Engineer: The surface this nanobody covers belongs to large ribosomal subunit protein uL11 from Coprothermobacter proteolyticus. It runs from a helix end and its adjoining loop, across strands, to a patch of neighbouring helices.

The target sequence is: MAKKIAAQFRLLLPAGKATPAPPVGPALGQRGVNIMEFIKRFNAATASMGDVLVPVDVTVFADKSFTFEVRTPPASFLLKKAAKVEKGSGEPNKVTVGKVTRAQVEEIAKQKMKDLNTEDLEAAVRIIEGTARSMGIQVVD

The starting nanobody is: QLQLVESGGGLVQAGGSMRLSCAASRNIGGYQMGWHRQAPGKQRELVAKIFLGITDYADSVKGRFTISRDNTKNTVYLQMNSLKVEDTAVYYCAAFDWSYTRNYWGQGTQVTVSS

Predicted complex (target, then binder):
């Protein structure tokens, strides 16, 4: 017996350290969700992740119960961390701000395939390589 | 269900080195793996994490500790060098499963650094 879905939305939250401050409180409150229950469950479920912002897909049901799923960080974030840079290039075709290995790109692509619902690794790799290029991050071997 | 078993803890003098191991009961590819520690009277804190070959460290251990993993042995390591008395804690191996938004924790191994 499936509950009726009332809302679905995505938040970007600090793992283990969500608070009722905006955007969490207003986003959940306007939908009748128990804000503190969400915070407790989210922080407990993400306690092992460390200092990282993660996308969280929230589903709210008609009875105001909820579920959530944590998604892997955006490809741009993963590429920046792998290349050890804080900011992408404003002129990516002319300025290289960091380097990542092809092995790192493949690992990121495999993880992002789950989020993209694709089984075409080559397509996923090309997307990740394109993202790296757009940020001025060189893919090396 | 993933099980994590830490080993390698014990007593060591300040300035010394120690290597912790975390054996996983099955394939850890795709998981974020990490080491946390909890000193007496303090909250558990992340020491090091590794995800997709990307490593990250607490400021207090940067340059002294190194996390690594061997997926063929389903094992994660923490090499601790230049140990200080304030590194004394129970060290926990942790895994985060993205598919189910779930943590797994080991039982911990005691590290004691004497002056």
């Amino acid at each position: 017996m499936a509950k009726k879905i009332a809302a679905q939305f995505r938040l970007l939250l600090p793992a283990g350290k969500a608070t009722p401050a905006p955007p969490v409180g207003p986003a959940l409150g306007q939908r009748g969700v128990n804000i503190m229950e969400f915070i407790k469950r989210f922080n407990a479920a993400t306690a092992s992740m460390g200092d990282v912002l993660v996308p969280v897909d929230v589903t709210v049901f008609a009875d105001k119960s909820f579920t959530f799923e944590v998604r892997t960080p955006p490809a741009s974030f993963l590429l920046k961390k792998a290349a050890k840079v804080e900011k992408g290039s404003g002129e990516p075709n002319k300025v290289t701000v960091g380097k990542v290995t092809r092995a790192q790109v493949e690992e990121i692509a495999k993880q992002k395939m789950k989020d993209l619902n694709t089984e075409d690794l080559e397509a996923a790799v090309r997307i990740i390589e394109g993202t790296a290029r757009s940020m001025g991050i060189q893919v090396v071997d | 269900q993933l099980q994590l078993v830490e080993s390698g803890g014990g007593l060591v003098q300040a300035g010394g080195s120690m290597r912790l191991s975390c054996a996983a009961s099955r394939n850890i590819g795709g998981y974020q793996m990490g080491w946390h520690r909890q000193a007496p009277g303090k909250q558990r804190e992340l020491v090091a994490k590794i995800f997709l070959g990307i490593t990250d460290y607490a400021d207090s251990v940067k340059g002294r500790f190194t996390i690594s993993r061997d997926n063929t042995k389903n094992t994660v390591y923490l090499q601790m060098n230049s140990l200080k008395v304030e590194d004394t804690a129970v060290y926990y191996c942790a895994a985060f499963d993205w598919s189910y938004t779930r943590n797994y924790w080991g039982q911990g191994t005691q590290v004691t650094v004497s002056s």

Analyst: Numbering runs sequentially along each chain, rather than by an antibody scheme, and edits always refer to the binder. Every structure here, and every gain, loss or tie, is computed rather than measured.

Engineer: The first step is N103->K, in CDR3. Is that variant worse at binding than the start?

Analyst: Yes, it is predicted to be far worse. Binder N103 hydrogen-bonds to the backbone of target A44, A45 and S48, where the helix ends, and to the S48 side chain. The variant has no reliable placement, so I can only infer that this design misses the compact amide. The start remains the working design.

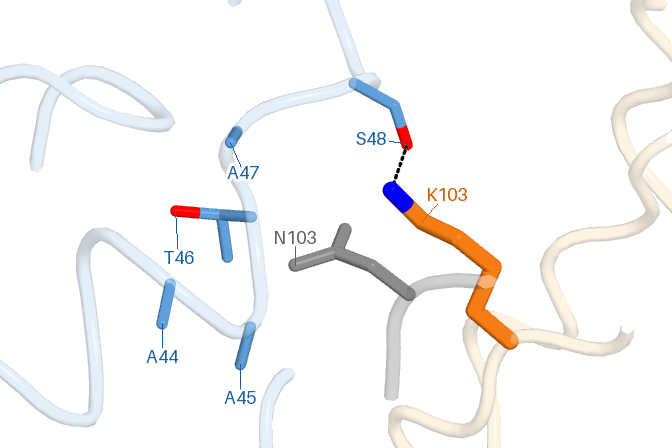
N103->K beside target A44, A45 and S48, with the old side chain gray, the new one orange and target residues blue. Here and below, any dashes link polar atoms that lie close in one sampled model; the text counts only contacts that most of the models share.

Engineer: Is G53->S, in CDR2, an upgrade?

Analyst: Yes, a predicted upgrade. Glycine only grazes target Q104, whereas serine hydrogen-bonds to target E107 through both backbone and side chain. A small hydroxyl seems well suited to this helix's carboxylate. Serine joins the working design.

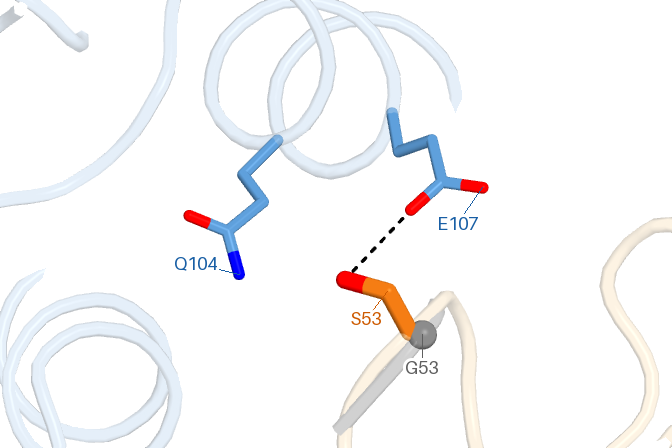
G53->S with target Q104 and E107.

Engineer: What would you anticipate from T101->I, in CDR3?

Analyst: A steep decline in predicted binding. Threonine rests against target strand residues F68 and V70 and hydrogen-bonds to the V70 backbone. Isoleucine is similarly branched but bulkier and has no hydroxyl, which may suit this strand poorly, though there is no dependable bound structure to inspect. Threonine stays.

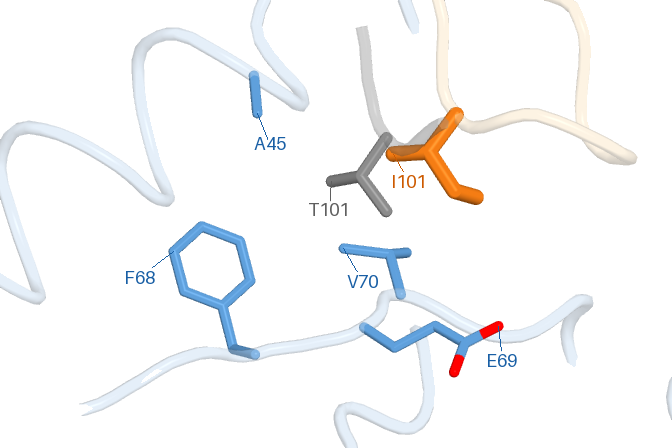
T101->I with target F68, E69 and V70.

Engineer: Is W98->Y, also in CDR3, worth pursuing?

Analyst: Yes, it is modelled to bind better. Tryptophan lies against target M49, V70, R71, T72 and P73, and tyrosine retains all but P73. The smaller ring may settle more comfortably, although the contacts alone don't explain the gain. Tyrosine is carried forward.

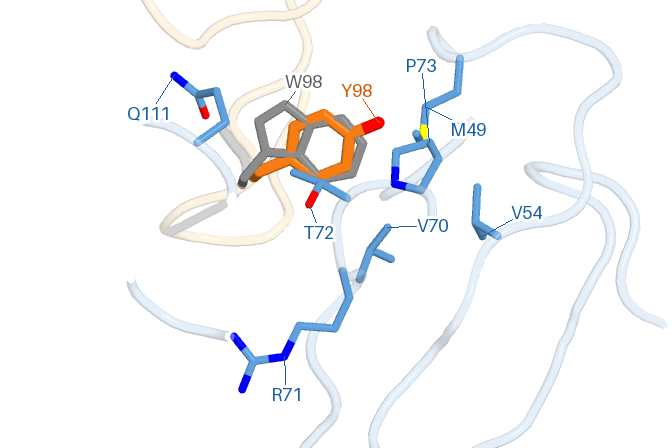
W98->Y among target M49, V70, R71, T72 and P73.

Engineer: With those edits in place, is N103->K worse than the working design?

Analyst: Yes, again far worse in the prediction. Asparagine still bonds to target A44, A45 and S48, and the lysine variant cannot be placed with confidence. That network apparently still matters in this setting, so asparagine remains.

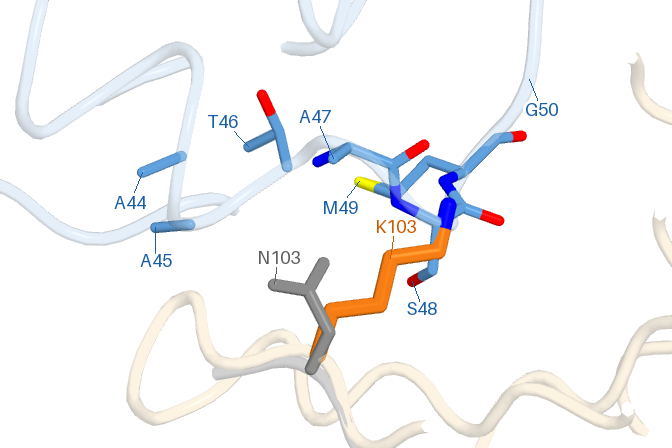
N103->K laid onto the earlier design's pose, beside target A44 through G50.

Engineer: Is L52->H/F96->N an upgrade?

Analyst: No, a large predicted downgrade. In CDR2, binder L52 contacts target E107, I108 and Q111, while in CDR3, F96 contacts target T46, M49 and V70. No trustworthy pose emerges for the variant. Polar replacements plausibly weaken both patches of packing, but neither edit can be blamed alone. Both are dropped.

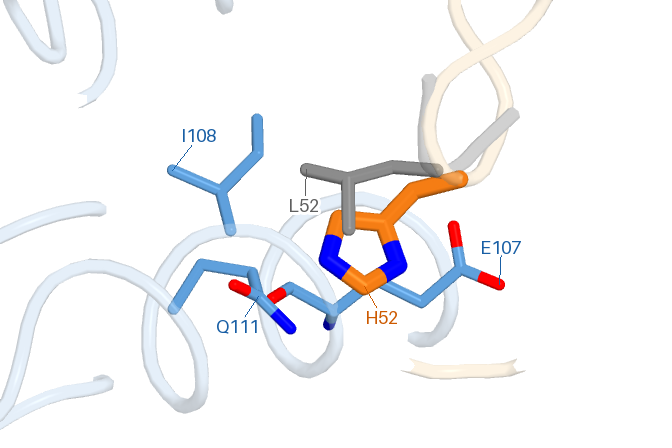
L52->H laid onto the earlier design's pose, with target E107, I108 and Q111.

Engineer: What outcome would you expect for I54->D, in CDR2?

Analyst: A decline in computed binding. Isoleucine sits against target helix residues L78, K81 and A82, and aspartate keeps only K81. Binder F51 gains target P73 and binder L52 gains target L78, but binder S53 loses its side-chain bond to target E107. This patch seems to prefer hydrocarbon to charge, despite the lysine. Isoleucine stays.

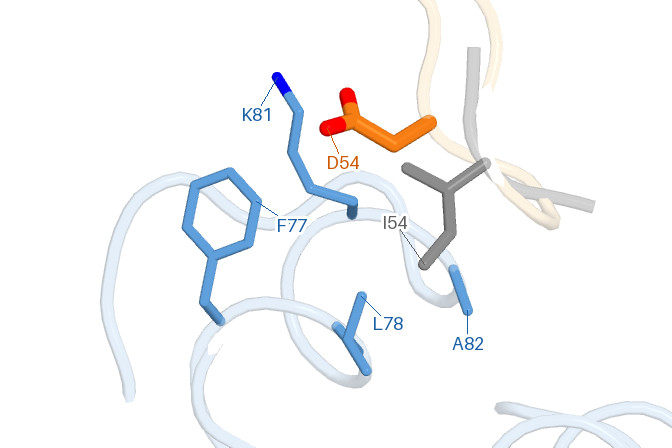
I54->D with target L78, K81 and A82.

Engineer: Is the G30->L/A95->Q variant worth pursuing?

Analyst: No, it is predicted to bind far worse. In CDR1, glycine only brushes target Q111, while leucine reaches target T72, L78 and Q111. In CDR3, position 95 scarcely meets target S48 before or after. The binder adopts a different pose, so the added bulk may disturb the original fit, though the edits aren't separated. Neither is kept.

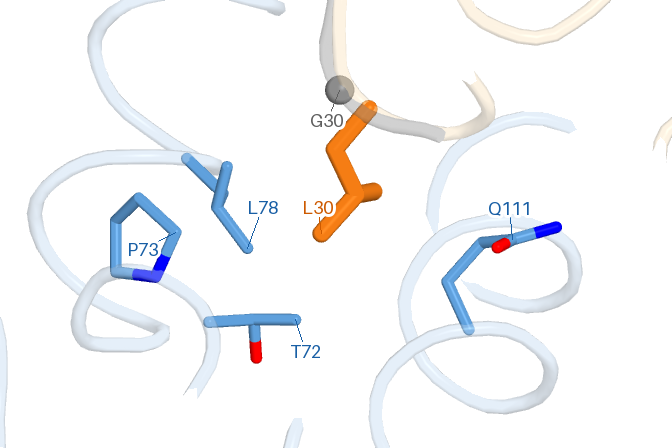
G30->L near target T72, L78 and Q111, with the old binder laid onto the new pose.

Engineer: Does Y98->V/R102->V, both in CDR3, bind worse than the working design?

Analyst: Yes, it is computed to be much worse. The tyrosine covers target M49, V70, R71 and T72, while the arginine hardly reaches target A45. Losing the broad ring is a plausible cause, but with paired edits and no reliable pose, that remains an inference. Both are set aside.

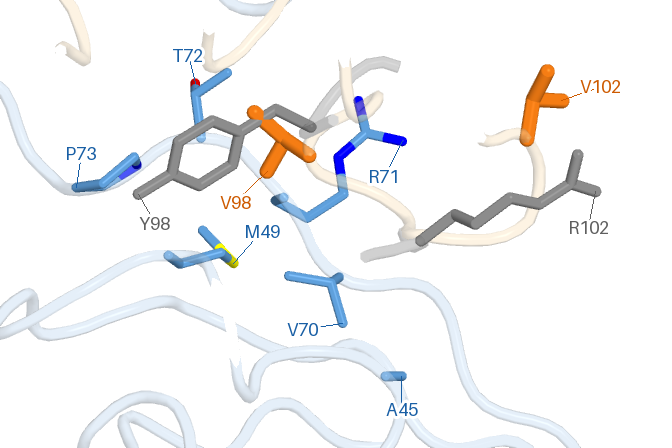
Y98->V/R102->V with target A45, M49 and V70 through P73.

Engineer: Would G29->E/K49->D count as an upgrade?

Analyst: Yes, it is an upgrade in predicted binding. Position 29, in CDR1, has no persistent target contact either way. In CDR2, lysine's hydrogen bond to the target M49 backbone gives way to aspartate's glancing contacts with target G50, D51, V52 and K81.

Elsewhere, binder I54 gains target I108, and binder T55 hydrogen-bonds to target K84. Binder Q32 loses its bond to the target M49 backbone, and binder N103 loses those to target A44 and A45. The interface may be settling toward the helical patch, but neither edit earns sole credit. Both are carried forward.

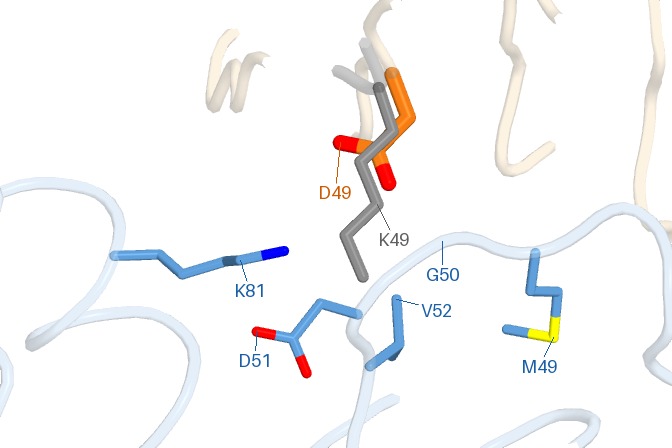
K49->D with target M49 through V52 and K81.

Engineer: What do you anticipate for L52->F?

Analyst: A large decline in modelled binding. Phenylalanine keeps leucine's contacts with target E107 and Q111 but loses I108, and binder T55 loses its backbone bond to target K84. A rigid ring probably fits this helix less well than a branched aliphatic chain. Leucine remains.

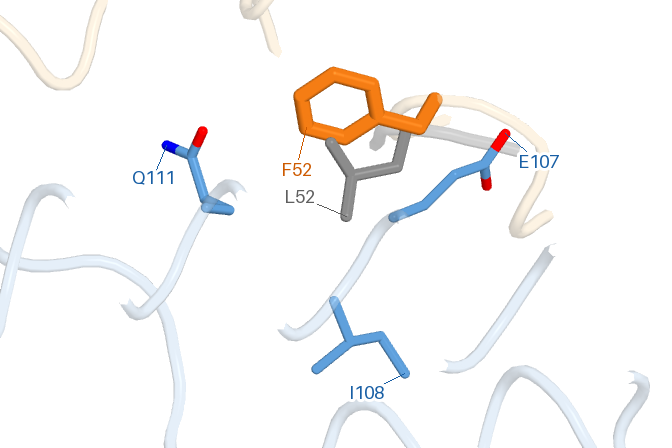
L52->F against target E107, I108 and Q111.

Engineer: Is T101->E worth taking further?

Analyst: No, it is expected to bind worse. Glutamate keeps the bond to the target V70 backbone but trades contact with target F68 for E69, bringing like charges together. Binder N103 regains its bonds to target A44 and A45, while framework H36 stops packing against target S48. Repulsion may contribute, and together with the isoleucine result this suggests a site for something small and polar. Threonine stays.

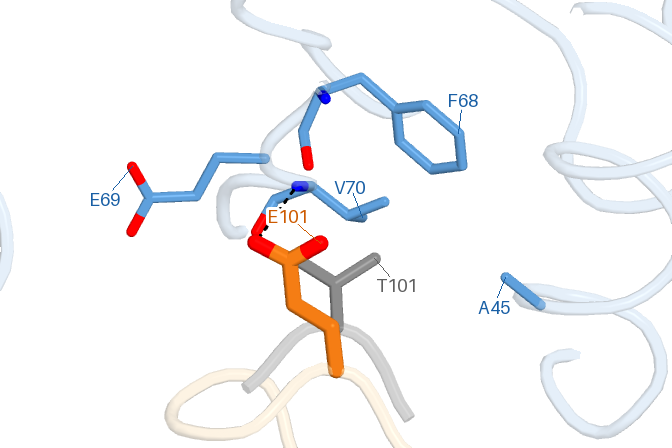
T101->E beside target F68, E69 and V70.

Engineer: Is F96->W worse at binding than the working design?

Analyst: Yes, far worse by prediction. Tryptophan retains target T46, M49 and V70 and adds A45, but binder A94 loses contact with target S48. The larger ring may crowd its surroundings, so touching more need not mean fitting better. Phenylalanine is retained.

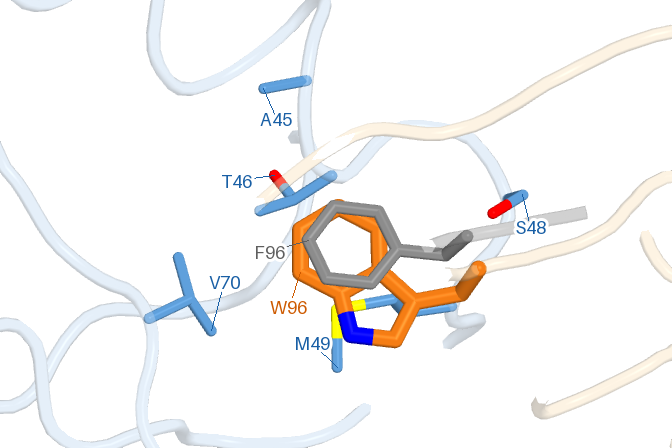
F96->W with target A45, T46, S48, M49 and V70.

Engineer: Is Y98->F an upgrade?

Analyst: No, more of a predicted sidegrade. In the current setting, both rings lie against target M49, V70, R71, T72 and P73. That suggests the ring does the work and the hydroxyl adds little. The working design keeps tyrosine.

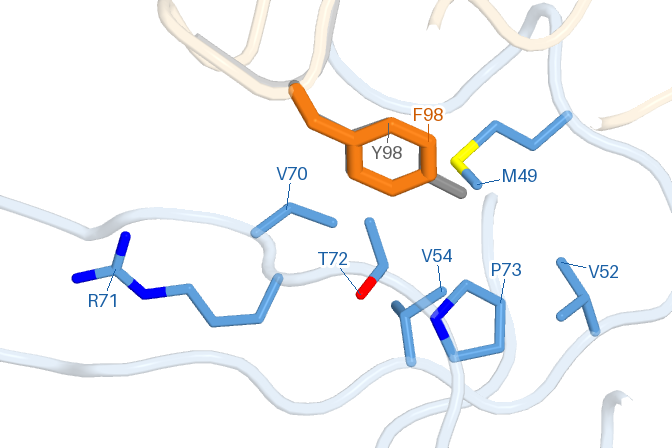
Y98->F among target M49 and V70 through P73.

Engineer: If the next step is N103->Y, what would you expect?

Analyst: A sharp fall in predicted binding. Asparagine now bonds to the backbone of target A47 and S48, while tyrosine bonds further along the loop, at S48 and M49. Binder H36 loses its bond to target S48, binder L46 its contact with target G50, and binder T55 its side-chain bond to target K84. The ring appears to displace other contacts, and it is not kept.

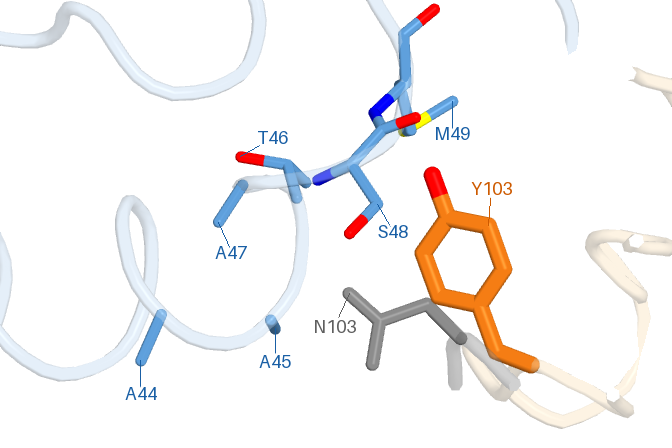
N103->Y alongside target A44 through M49.

Engineer: Is I54->L/F96->H worth pursuing?

Analyst: No, it is modelled to bind far worse. Leucine holds target L78, K81 and A82 but loses I108. Histidine keeps target M49 and bonds to the A45 backbone, but gives up T46 and V70. Binder D49 and N103 gain bonds to the target backbone, while binder T55 loses its bonds to target K84, and binder D56 its salt bridge with target K81. The new bonds apparently cannot offset the losses, whichever edit is responsible. Neither stays.

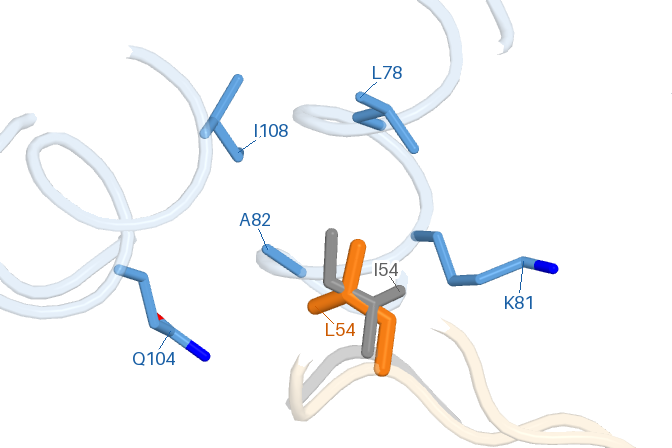
I54->L with target L78, K81, A82 and I108.

Engineer: Is Y100->R/N103->K, both in CDR3, worse than the working design?

Analyst: No, it is predicted to be better. Position 100 makes no lasting target contact with either side chain. Lysine replaces asparagine's bonds to target A47 and S48 with one to the A44 backbone, and binder T101 gains contact with target E69.

Lysine's ammonium can suit exposed carbonyls at a helix end, yet N103->K alone fares very poorly in the earlier steps. Here the asparagine has already lost its bonds to target A44 and A45, so replacing it may cost less. The arginine or the added acidic residues could also matter, and nothing isolates the cause. Both edits are kept.

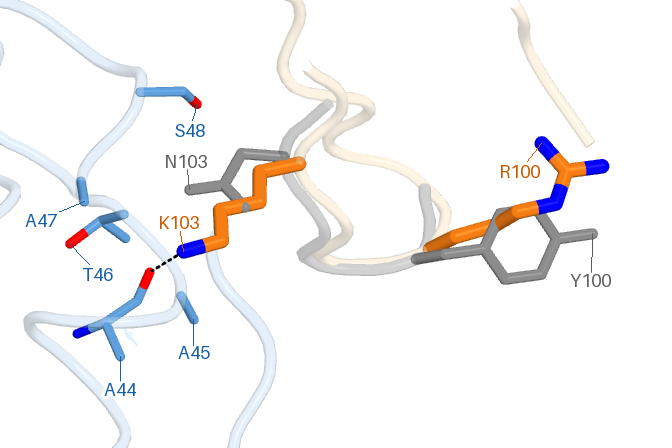
Y100->R/N103->K with target A44 through S48.

Engineer: Is F51->L, in CDR2, an upgrade?

Analyst: No, a computed downgrade. Phenylalanine spans target T72, P73, L78 and Q111, whereas leucine reaches only P73. The backbone of binder G30 gains a bond to target Q111, but that seems a poor substitute for a ring bridging loop and helices. Phenylalanine stays.

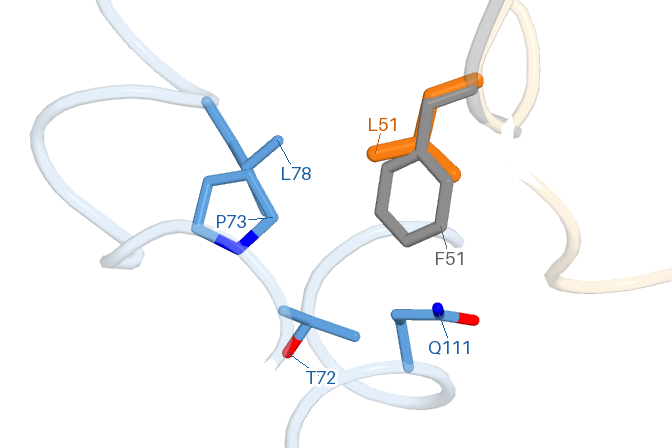
F51->L with target T72, P73, L78 and Q111.

Engineer: Which design ranks highest overall?

Analyst: The one carrying G29->E/K49->D/G53->S/W98->Y/Y100->R/N103->K. Its predicted binding is far better than the start's, and its interface is modelled with confidence.

Its sequence is: QLQLVESGGGLVQAGGSMRLSCAASRNIEGYQMGWHRQAPGKQRELVADIFLSITDYADSVKGRFTISRDNTKNTVYLQMNSLKVEDTAVYYCAAFDYSRTRKYWGQGTQVTVSS

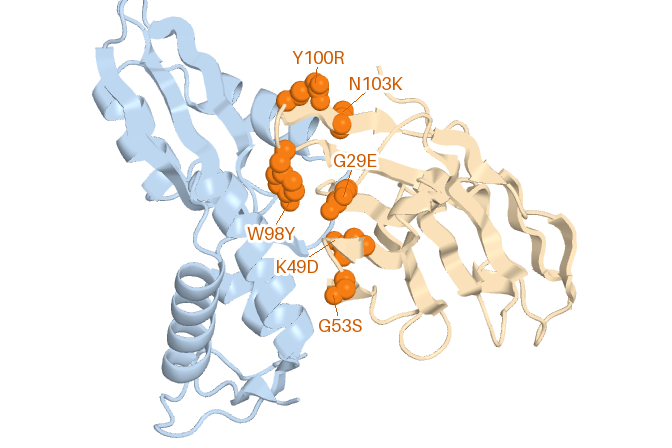
The whole final complex, with the target pale blue, the binder pale orange and side chains that differ from the start as orange spheres.

Engineer: So what does this target want from a binder?

Analyst: Around target M49 and V70, the predictions favor single aromatic rings: phenylalanine at binder position 96, and tyrosine or phenylalanine at 98. Toward the helices bearing target L78 and I108, they favor aromatic F51 and aliphatic L52 and I54 on the binder.

Polar contacts border that packing. Binder S53 meets target E107, binder T55 and D56 meet target K84 and K81 respectively, and the binder's small T101 bonds to the target V70 backbone. Framework H36, L46 and W105 cover the target loop at S48 and G50. Binder position 103 suits a donor to the target backbone, with lysine favored only alongside R100 in the later background.

The predictions argue against enlarging binder positions 52 or 96, removing the ring at 51, placing acids at 54 or 101, and using isoleucine at 101 or tyrosine at 103. They favor side chains sized to each patch over those that simply touch more of it.